The target is a BAG domain-containing protein: MSEQLEEKKPKFDKEFSAKLFVALDNLALELATVEDENIRKSELYKRAQEVIKILKEIREKTTK

The starting binder is an antibody Fv: VH: QVQLKESGPGLVAPSQSLSITCTVSGFSLKRSLVHWVRQPPGKGLEWLGVILSGGDTVYNSALMSRVSISKDNSKSQVFLKMKSLQTDDTAMYYCARQTREGPNSPWSLDYWGQGTSVTVSS VL: QAVVTQESALTTSPGETVTLTCRSSTGADLLGYPVNWVQEKPDHLFTGLIGGNGARVPGVPARFSGSLIGDKAALTITGAQTEDEAIYFCALRRTFVWVFGGGTKLTVL

The two are predicted to dock like this:
Amino acid sequence: MSEQLEEKKPKFDKEFSAKLFVALDNLALELATVEDENIRKSELYKRAQEVIKILKEIREKTTK
Amino acid sequence: QVQLKESGPGLVAPSQSLSITCTVSGFSLKRSLVHWVRQPPGKGLEWLGVILSGGDTVYNSALMSRVSISKDNSKSQVFLKMKSLQTDDTAMYYCARQTREGPNSPWSLDYWGQGTSVTVSS
Amino acid sequence: QAVVTQESALTTSPGETVTLTCRSSTGADLLGYPVNWVQEKPDHLFTGLIGGNGARVPGVPARFSGSLIGDKAALTITGAQTEDEAIYFCALRRTFVWVFGGGTKLTVL
Repeated sequence: MSEQLEEKKPKFDKEFSAKLFVALDNLALELATVEDENIRKSELYKRAQEVIKILKEIREKTTK
Repeated sequence: QVQLKESGPGLVAPSQSLSITCTVSGFSLKRSLVHWVRQPPGKGLEWLGVILSGGDTVYNSALMSRVSISKDNSKSQVFLKMKSLQTDDTAMYYCARQTREGPNSPWSLDYWGQGTSVTVSS
Repeated sequence: QAVVTQESALTTSPGETVTLTCRSSTGADLLGYPVNWVQEKPDHLFTGLIGGNGARVPGVPARFSGSLIGDKAALTITGAQTEDEAIYFCALRRTFVWVFGGGTKLTVL
């Protein structure tokens, strides 16, 4: 059974983007406070930093 | 207990450089961010920059050509340097900690030093 | 470039509820910035009060609360006390960058 006609998709509006960017800021702060150098060298950490960088560039382009 | 204390020169001549040391205790610079903030006489607060746990820095874009922040984790010290000072750099200078003590605590500037007064005058 | 505005001064009495406000030039800036509150007591004694999600910093009395009222962030002191006489700064945070309001001087008479 398809429910596609009954569902509303989330809008990428100011409220949704504000939640996303607050979560992004919190993740960036968690990474910025990592003490363990092995975690900072890890692929997981590097991938998280790449995602943060891309999302910050998107924020710059969408919020002025 | 968490403490931060600034130590600086007090009086600086125009065009000279400023060096201030923030000595911390009761927490680790390896897990916390330390910010520098100043307050000119009779004015509000101006954020200068931050040093991250890993040593990277972010600066106020209006001041970034003149501001440098560094630290020595083993001495529990954070350093602020500013060059080319002018009279409008006269202010109280503070260091402040940004951390989260646990998953339910906010990211905030919870503890501040007492500040050190810097006067830029001939 | 957000301009952050606060009342310059407010007066209250012990036991009263008082609300301090903070706003940017647009309401969108508050949605994109965690709003924090910092207290300055004499002489130059700064402490954090409220974090960006409205949570109190550990050790801050329960009479302090942070909220959004319309297009403004608010700091409410429910049952003000004489030791609450201080300057209160709102602060917008974008990850590592902080922008402070001009501060509100609260007098408790």

The site is mostly helical, running from target Lys14 to Arg40, with Val34 and Glu35 in a loop, and extending to Lys56, Arg59 and Glu60. Numbering is sequential along each chain, and antibody residues are marked VH or VL. Every structure and binding effect here is a computed prediction, not a measurement.

## VH 105

What does VH Ser105Gly do to the starting design? It is predicted to be harmless. Neither residue at this CDR-H3 position keeps steady contact with the target, so the starting design remains the current lead.

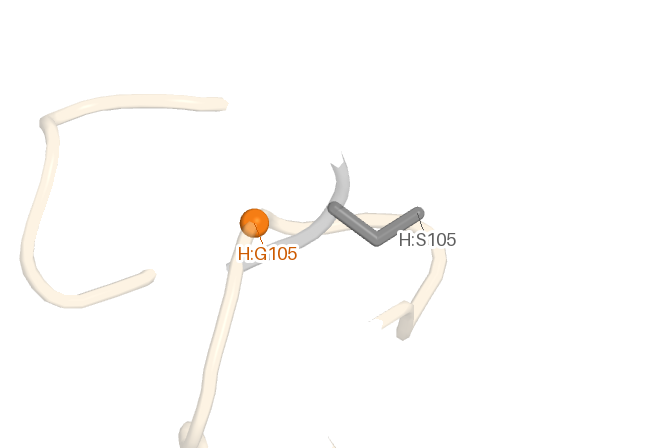
VH Ser105Gly, with the old side chain gray and the new orange; target residues, blue in close-ups, are too distant to appear. Dashes in these pictures mark polar contacts in a single prediction; only those that persist from model to model count as bonds in the text.

## VH 33

How does VH Leu33Glu fare? The prediction is very harmful. Leucine in CDR-H1 rests against target Ala32 and Thr33, while the variant has no reliable pose. A charge probably suits this largely nonpolar patch poorly.

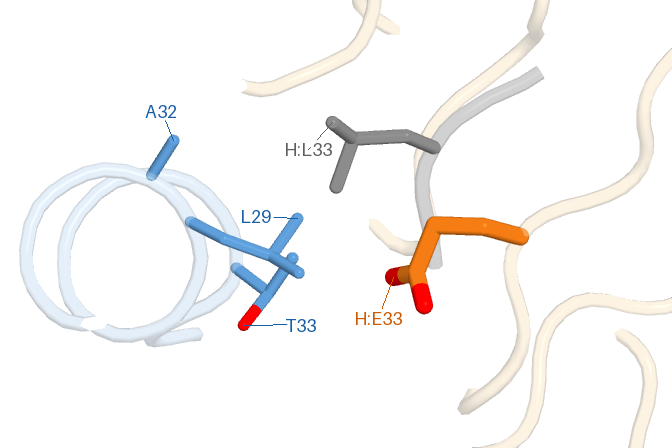
VH Leu33Glu beside target Leu29, Ala32 and Thr33.

## VH 30, VL 94 and 95

What about VH Lys30Thr with VL Arg94Lys and Thr95Asn? These are predicted to be harmless, and the lead stands. VH Thr30 adds a hydrogen bond to target Glu35. VL 94 trades a like-charge neighbor, target Arg59, for a salt bridge with Glu60, and VL 95 shifts its hydrogen bonding from target Asp25 to Lys56.

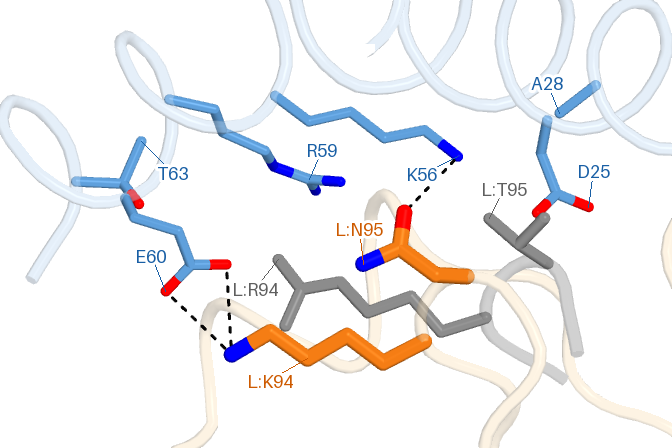
VL Thr95Asn and Arg94Lys near target Asp25, Lys56, Arg59 and Glu60.

## VH 52, VL 95

And VL Thr95Asn paired with VH Leu52Gln? The pair is predicted to be helpful and becomes the current lead. VH Gln52 lies against target Ala32 as leucine did. VL Asn95 again bonds to target Lys56, while VL Arg94 pairs with target Glu60. Neither swap can claim the gain alone.

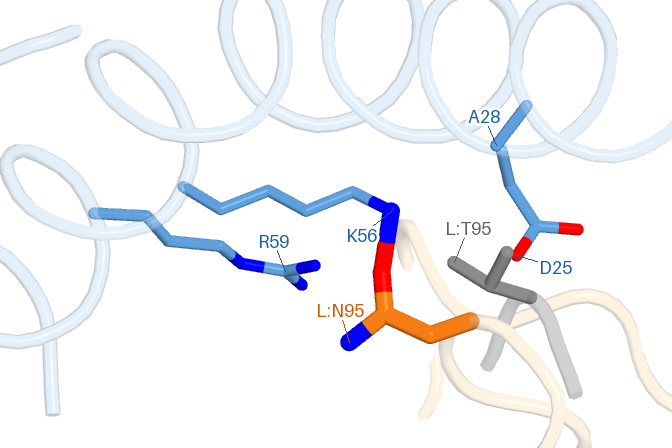
VL Thr95Asn near target Asp25 and Lys56.

## VH 33, VL 32

Can the lead take VH Leu33Tyr and VL Gly32Thr? Together they are predicted to be very harmful, with no dependable pose. Tyrosine may crowd target Leu29, Ala32 and Thr33, where leucine fits, though the threonine could also contribute.

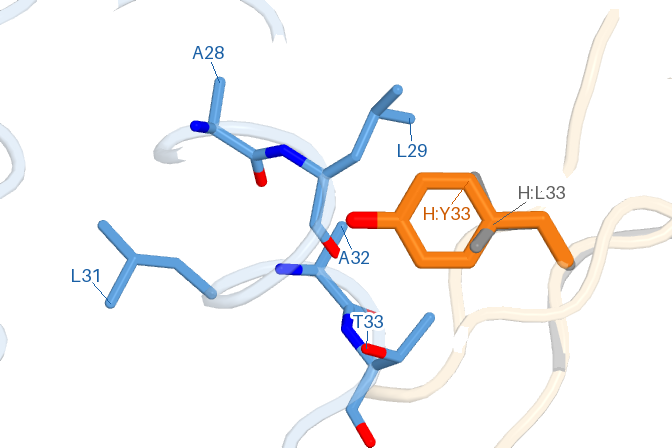
VH Leu33Tyr, laid onto the earlier pose, near target Leu29, Ala32 and Thr33.

## VL 29 and 93

What follows from VL Asp29Pro and Arg93Tyr? The computed effect is harmful. Proline loses the salt bridge to target Lys14. Tyrosine still touches target Leu29 but lacks arginine's bridge to Asp25 and hydrogen bond to Asn26. Either loss could matter.

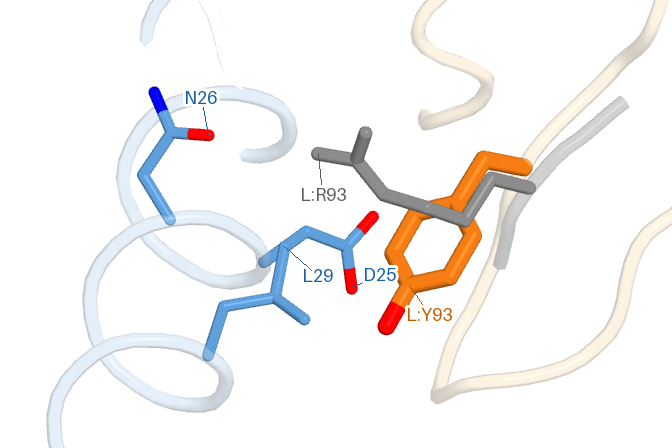
VL Arg93Tyr beside target Asp25, Asn26 and Leu29.

## VH 31, VL 93 and 94

How do VH Arg31Lys, VL Arg93Tyr and VL Arg94His perform? They are predicted to be harmful. The arginines' salt bridges to target Glu35, Asp25 and Glu60, respectively, all vanish, and a new one from VH Asp56 to target Arg40 apparently cannot compensate.

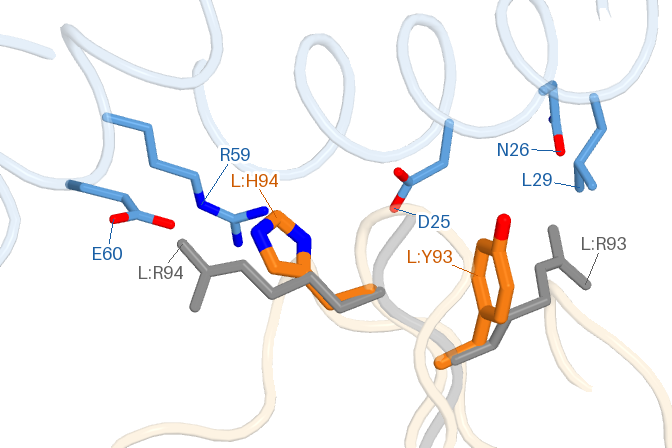
VL Arg93Tyr and Arg94His near target Asp25, Leu29, Arg59 and Glu60.

## VH 53 and 107, VL 95

What happens with VH Ser53Tyr, VH Trp107Leu and VL Asn95Tyr? The predicted effect is very harmful, and no pose is trustworthy. In the lead, the serine hydrogen-bonds to target Ala32, the tryptophan covers Leu29, Glu30 and Thr33, and the asparagine bonds to Lys56. Blame cannot be apportioned.

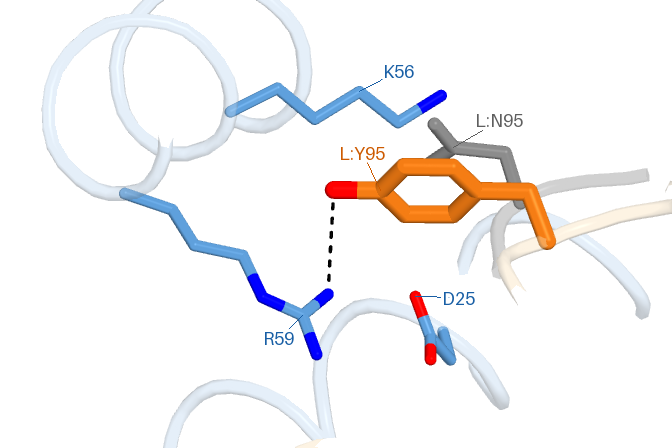
VL Asn95Tyr near target Asp25, Lys56 and Arg59.

## VH 52

What does VH Gln52Gly do alone? It is predicted to be very harmful. Glycine hardly reaches target Ala32, and distant VL contacts with target Lys14, Ala18 and Asp25 disappear. A side chain here, leucine or glutamine, seems to steady the whole antibody's seating.

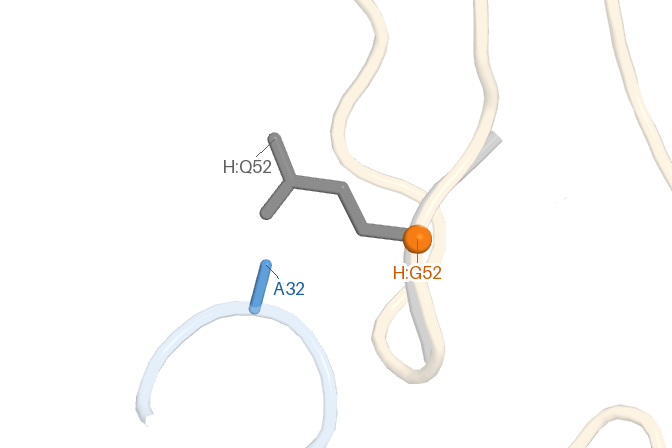
VH Gln52Gly beside target Ala32.

## VH 98, VL 32 and 34

Do VH Gln98Glu, VL Gly32Ser and VL Pro34Ala matter? The set is predicted to be harmless, leaving the lead unchanged. VH 98 still just grazes target Leu29, VL Ser32 reaches target Thr63, and VL 34 leaves target Asp25. Elsewhere, a salt bridge to target Arg40 appears as one to Glu35 goes.

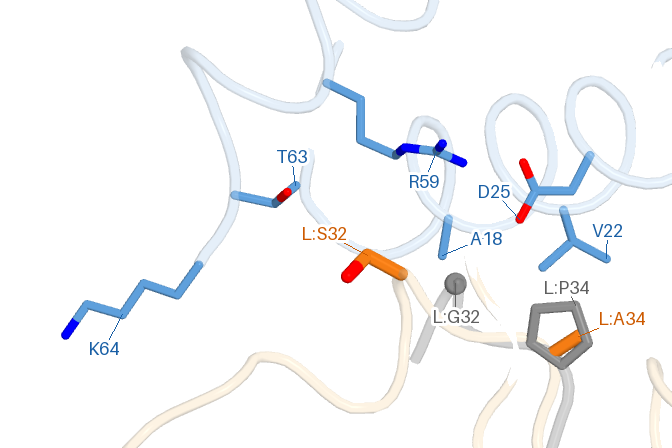
VL Gly32Ser and Pro34Ala near target Val22, Asp25 and Thr63.

## VH 31 and 107, VL 95

What comes of VH Arg31Gln, VH Trp107Glu and VL Asn95Tyr? The model finds them very harmful and settles on no pose. Replacing tryptophan's broad ring with an acid beside target Glu30 is a plausible cause, but the lead's links to target Glu35 and Lys56 are also at stake.

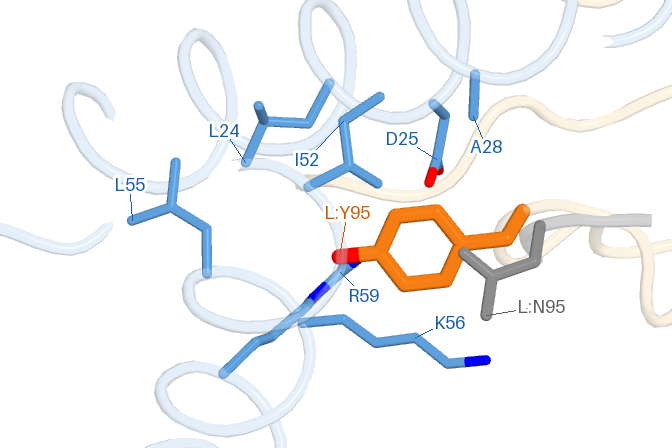
VL Asn95Tyr among target Asp25, Ala28, Lys56 and Arg59.

## VH 33 and 54, VL 96

What about VH Leu33Tyr, VH Gly54Asp and VL Phe96Trp? They are predicted to be very harmful, leaving the pose unresolved. Each enlarges a residue near target Ala32, including the phenylalanine that covers Ala28, Leu29 and Ala32, so crowding is a reasonable guess.

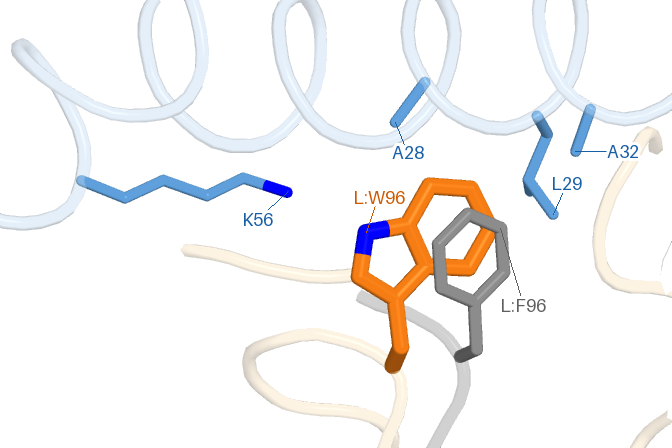
VL Phe96Trp, laid onto the earlier pose, near target Ala28, Leu29 and Ala32.

## VL 34

How does VL Pro34Thr fare? This CDR-L1 swap is predicted to be helpful and joins the current lead. Proline sat against target Asp25, whereas threonine only brushes Val22. The contacts do not explain the gain.

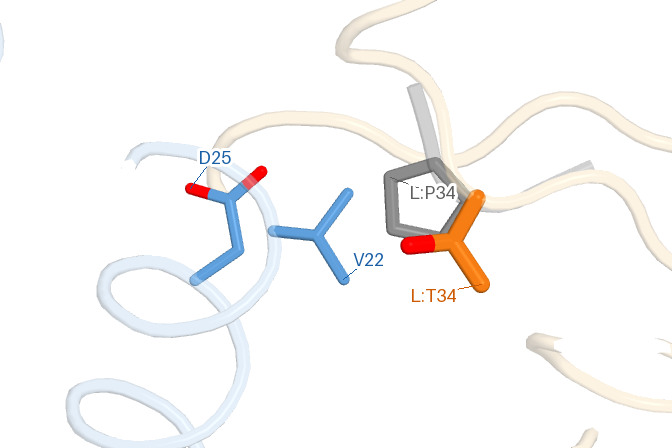
VL Pro34Thr near target Val22 and Asp25.

## VH 100, VL 93 and 94

What do VH Arg100Ile, VL Arg93Gly and VL Arg94Gln bring? The prediction is very harmful. Isoleucine touches target Glu30 but cannot pair with its charge, glycine abandons target Asn26 and Leu29, and glutamine stays against target Arg59. Losing so much positive charge probably suits this acid-rich helix badly.

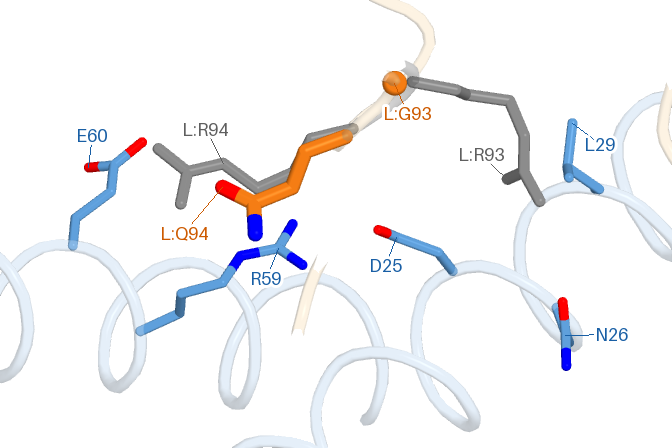
VL Arg94Gln and Arg93Gly near target Asn26, Leu29 and Arg59.

## VH 100, VL 31

And VH Arg100Tyr with VL Leu31Ile? This variant is predicted to be harmful. Isoleucine sits closer to target Ala18, but tyrosine reduces the salt bridge with target Glu30 to simple packing, the likelier cost.

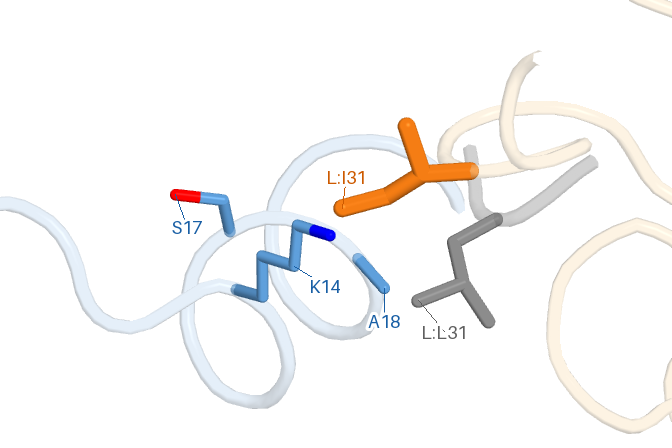
VL Leu31Ile near target Lys14, Ser17 and Ala18.

## VH 53, VL 31 and 32

How do VH Ser53Phe, VL Leu31Ile and VL Gly32Asp combine? They are computed to be very harmful. Both new VL residues touch target Ala18, while phenylalanine lies against target Glu35 and loses serine's hydrogen bonding to Ala32. Its bulk may prevent the backbones from meeting.

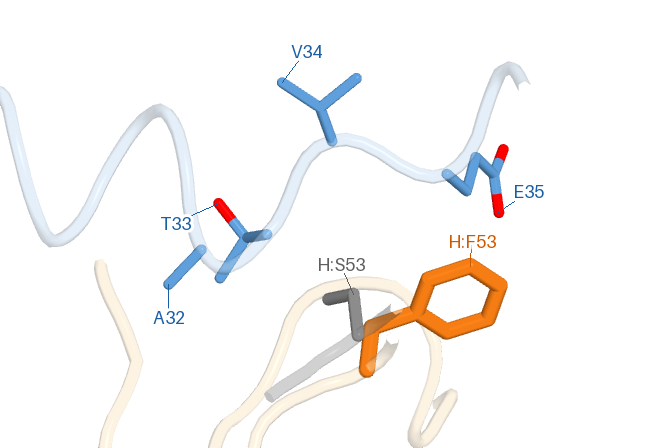
VH Ser53Phe near target Ala32, Thr33 and Glu35.

## VH 31, VL 31 and 32

What if VL Gly32Asp comes with VL Leu31Arg and VH Arg31Ser? The combination is predicted to be helpful and becomes the current lead. Where the old VL residues only skimmed the target, VL Arg31 now lies along target Lys14 and pairs with Glu15, and VL Asp32 pairs with target Arg59. These matched charges may outweigh VH 31's lost bridge to target Glu35, though no swap is isolated.

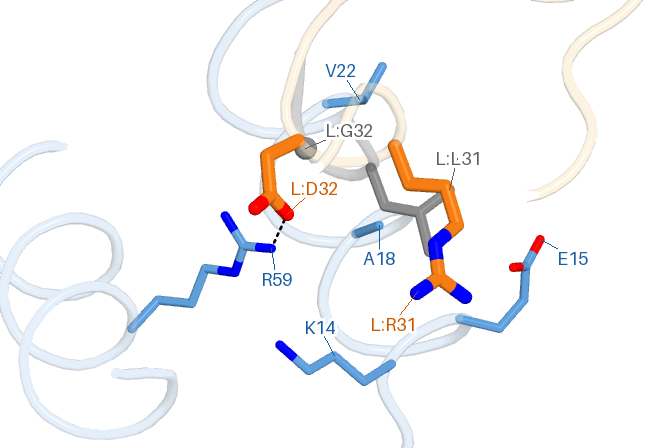
VL Leu31Arg and Gly32Asp near target Lys14, Glu15 and Arg59.

## VH 53

What does VH Ser53Ala change? It is predicted to be harmless, and serine stays. Alanine loses the hydroxyl's bond to target Ala32 but keeps the backbone-to-backbone bond and the contact with Thr33. Small size appears to matter more than the hydroxyl.

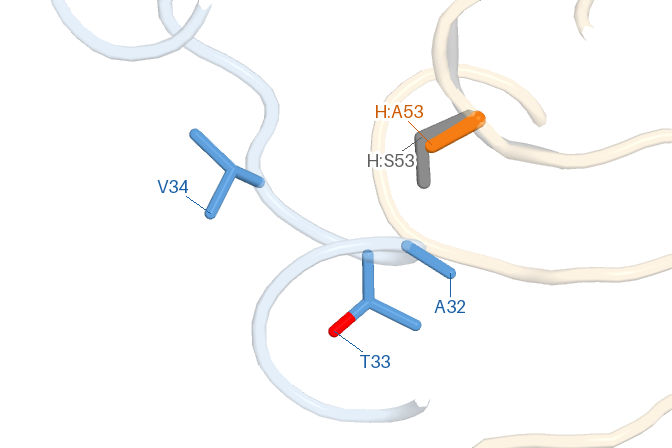
VH Ser53Ala beside target Ala32, Thr33 and Val34.

## What the target favors

The best design carries VH Arg31Ser and Leu52Gln with VL Leu31Arg, Gly32Asp, Pro34Thr and Thr95Asn. It is predicted to bind far better than the start, with a moderately confident interface.

Its sequence is: VH: QVQLKESGPGLVAPSQSLSITCTVSGFSLKSSLVHWVRQPPGKGLEWLGVIQSGGDTVYNSALMSRVSISKDNSKSQVFLKMKSLQTDDTAMYYCARQTREGPNSPWSLDYWGQGTSVTVSS VL: QAVVTQESALTTSPGETVTLTCRSSTGADLRDYTVNWVQEKPDHLFTGLIGGNGARVPGVPARFSGSLIGDKAALTITGAQTEDEAIYFCALRRNFVWVFGGGTKLTVL

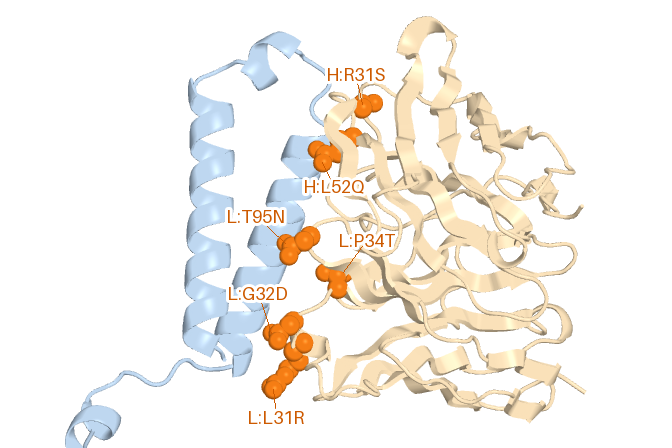
The final complex, with the target pale blue, the antibody pale orange and changed side chains as orange spheres.

The predictions favor close, mostly nonpolar cover for target Ala28, Leu29, Ala32 and Thr33, supplied by VH Leu33, VH Trp107 and VL Phe96. Beside target Ala32, they favor a substantial side chain at VH 52 and a small one at VH 53.

Around that core, they favor complementary charges: arginines at VH 100, VL 93, VL 94 and VL 31 facing target Glu30, Asp25, Glu60 and Glu15, respectively, and VL Asp32 facing target Arg59. VL Asn95 bonds to target Asp25 and Lys56, and threonine is preferred to proline at VL 34. The salt bridge to target Glu35 looks dispensable.

The clearest things to avoid are an acid at VH 33 and glycine at VH 52. Evidence from combined swaps also argues against aromatic rings at VH 33 or 53, replacing VH Trp107, and removing the charge at VH 100 or VL 93.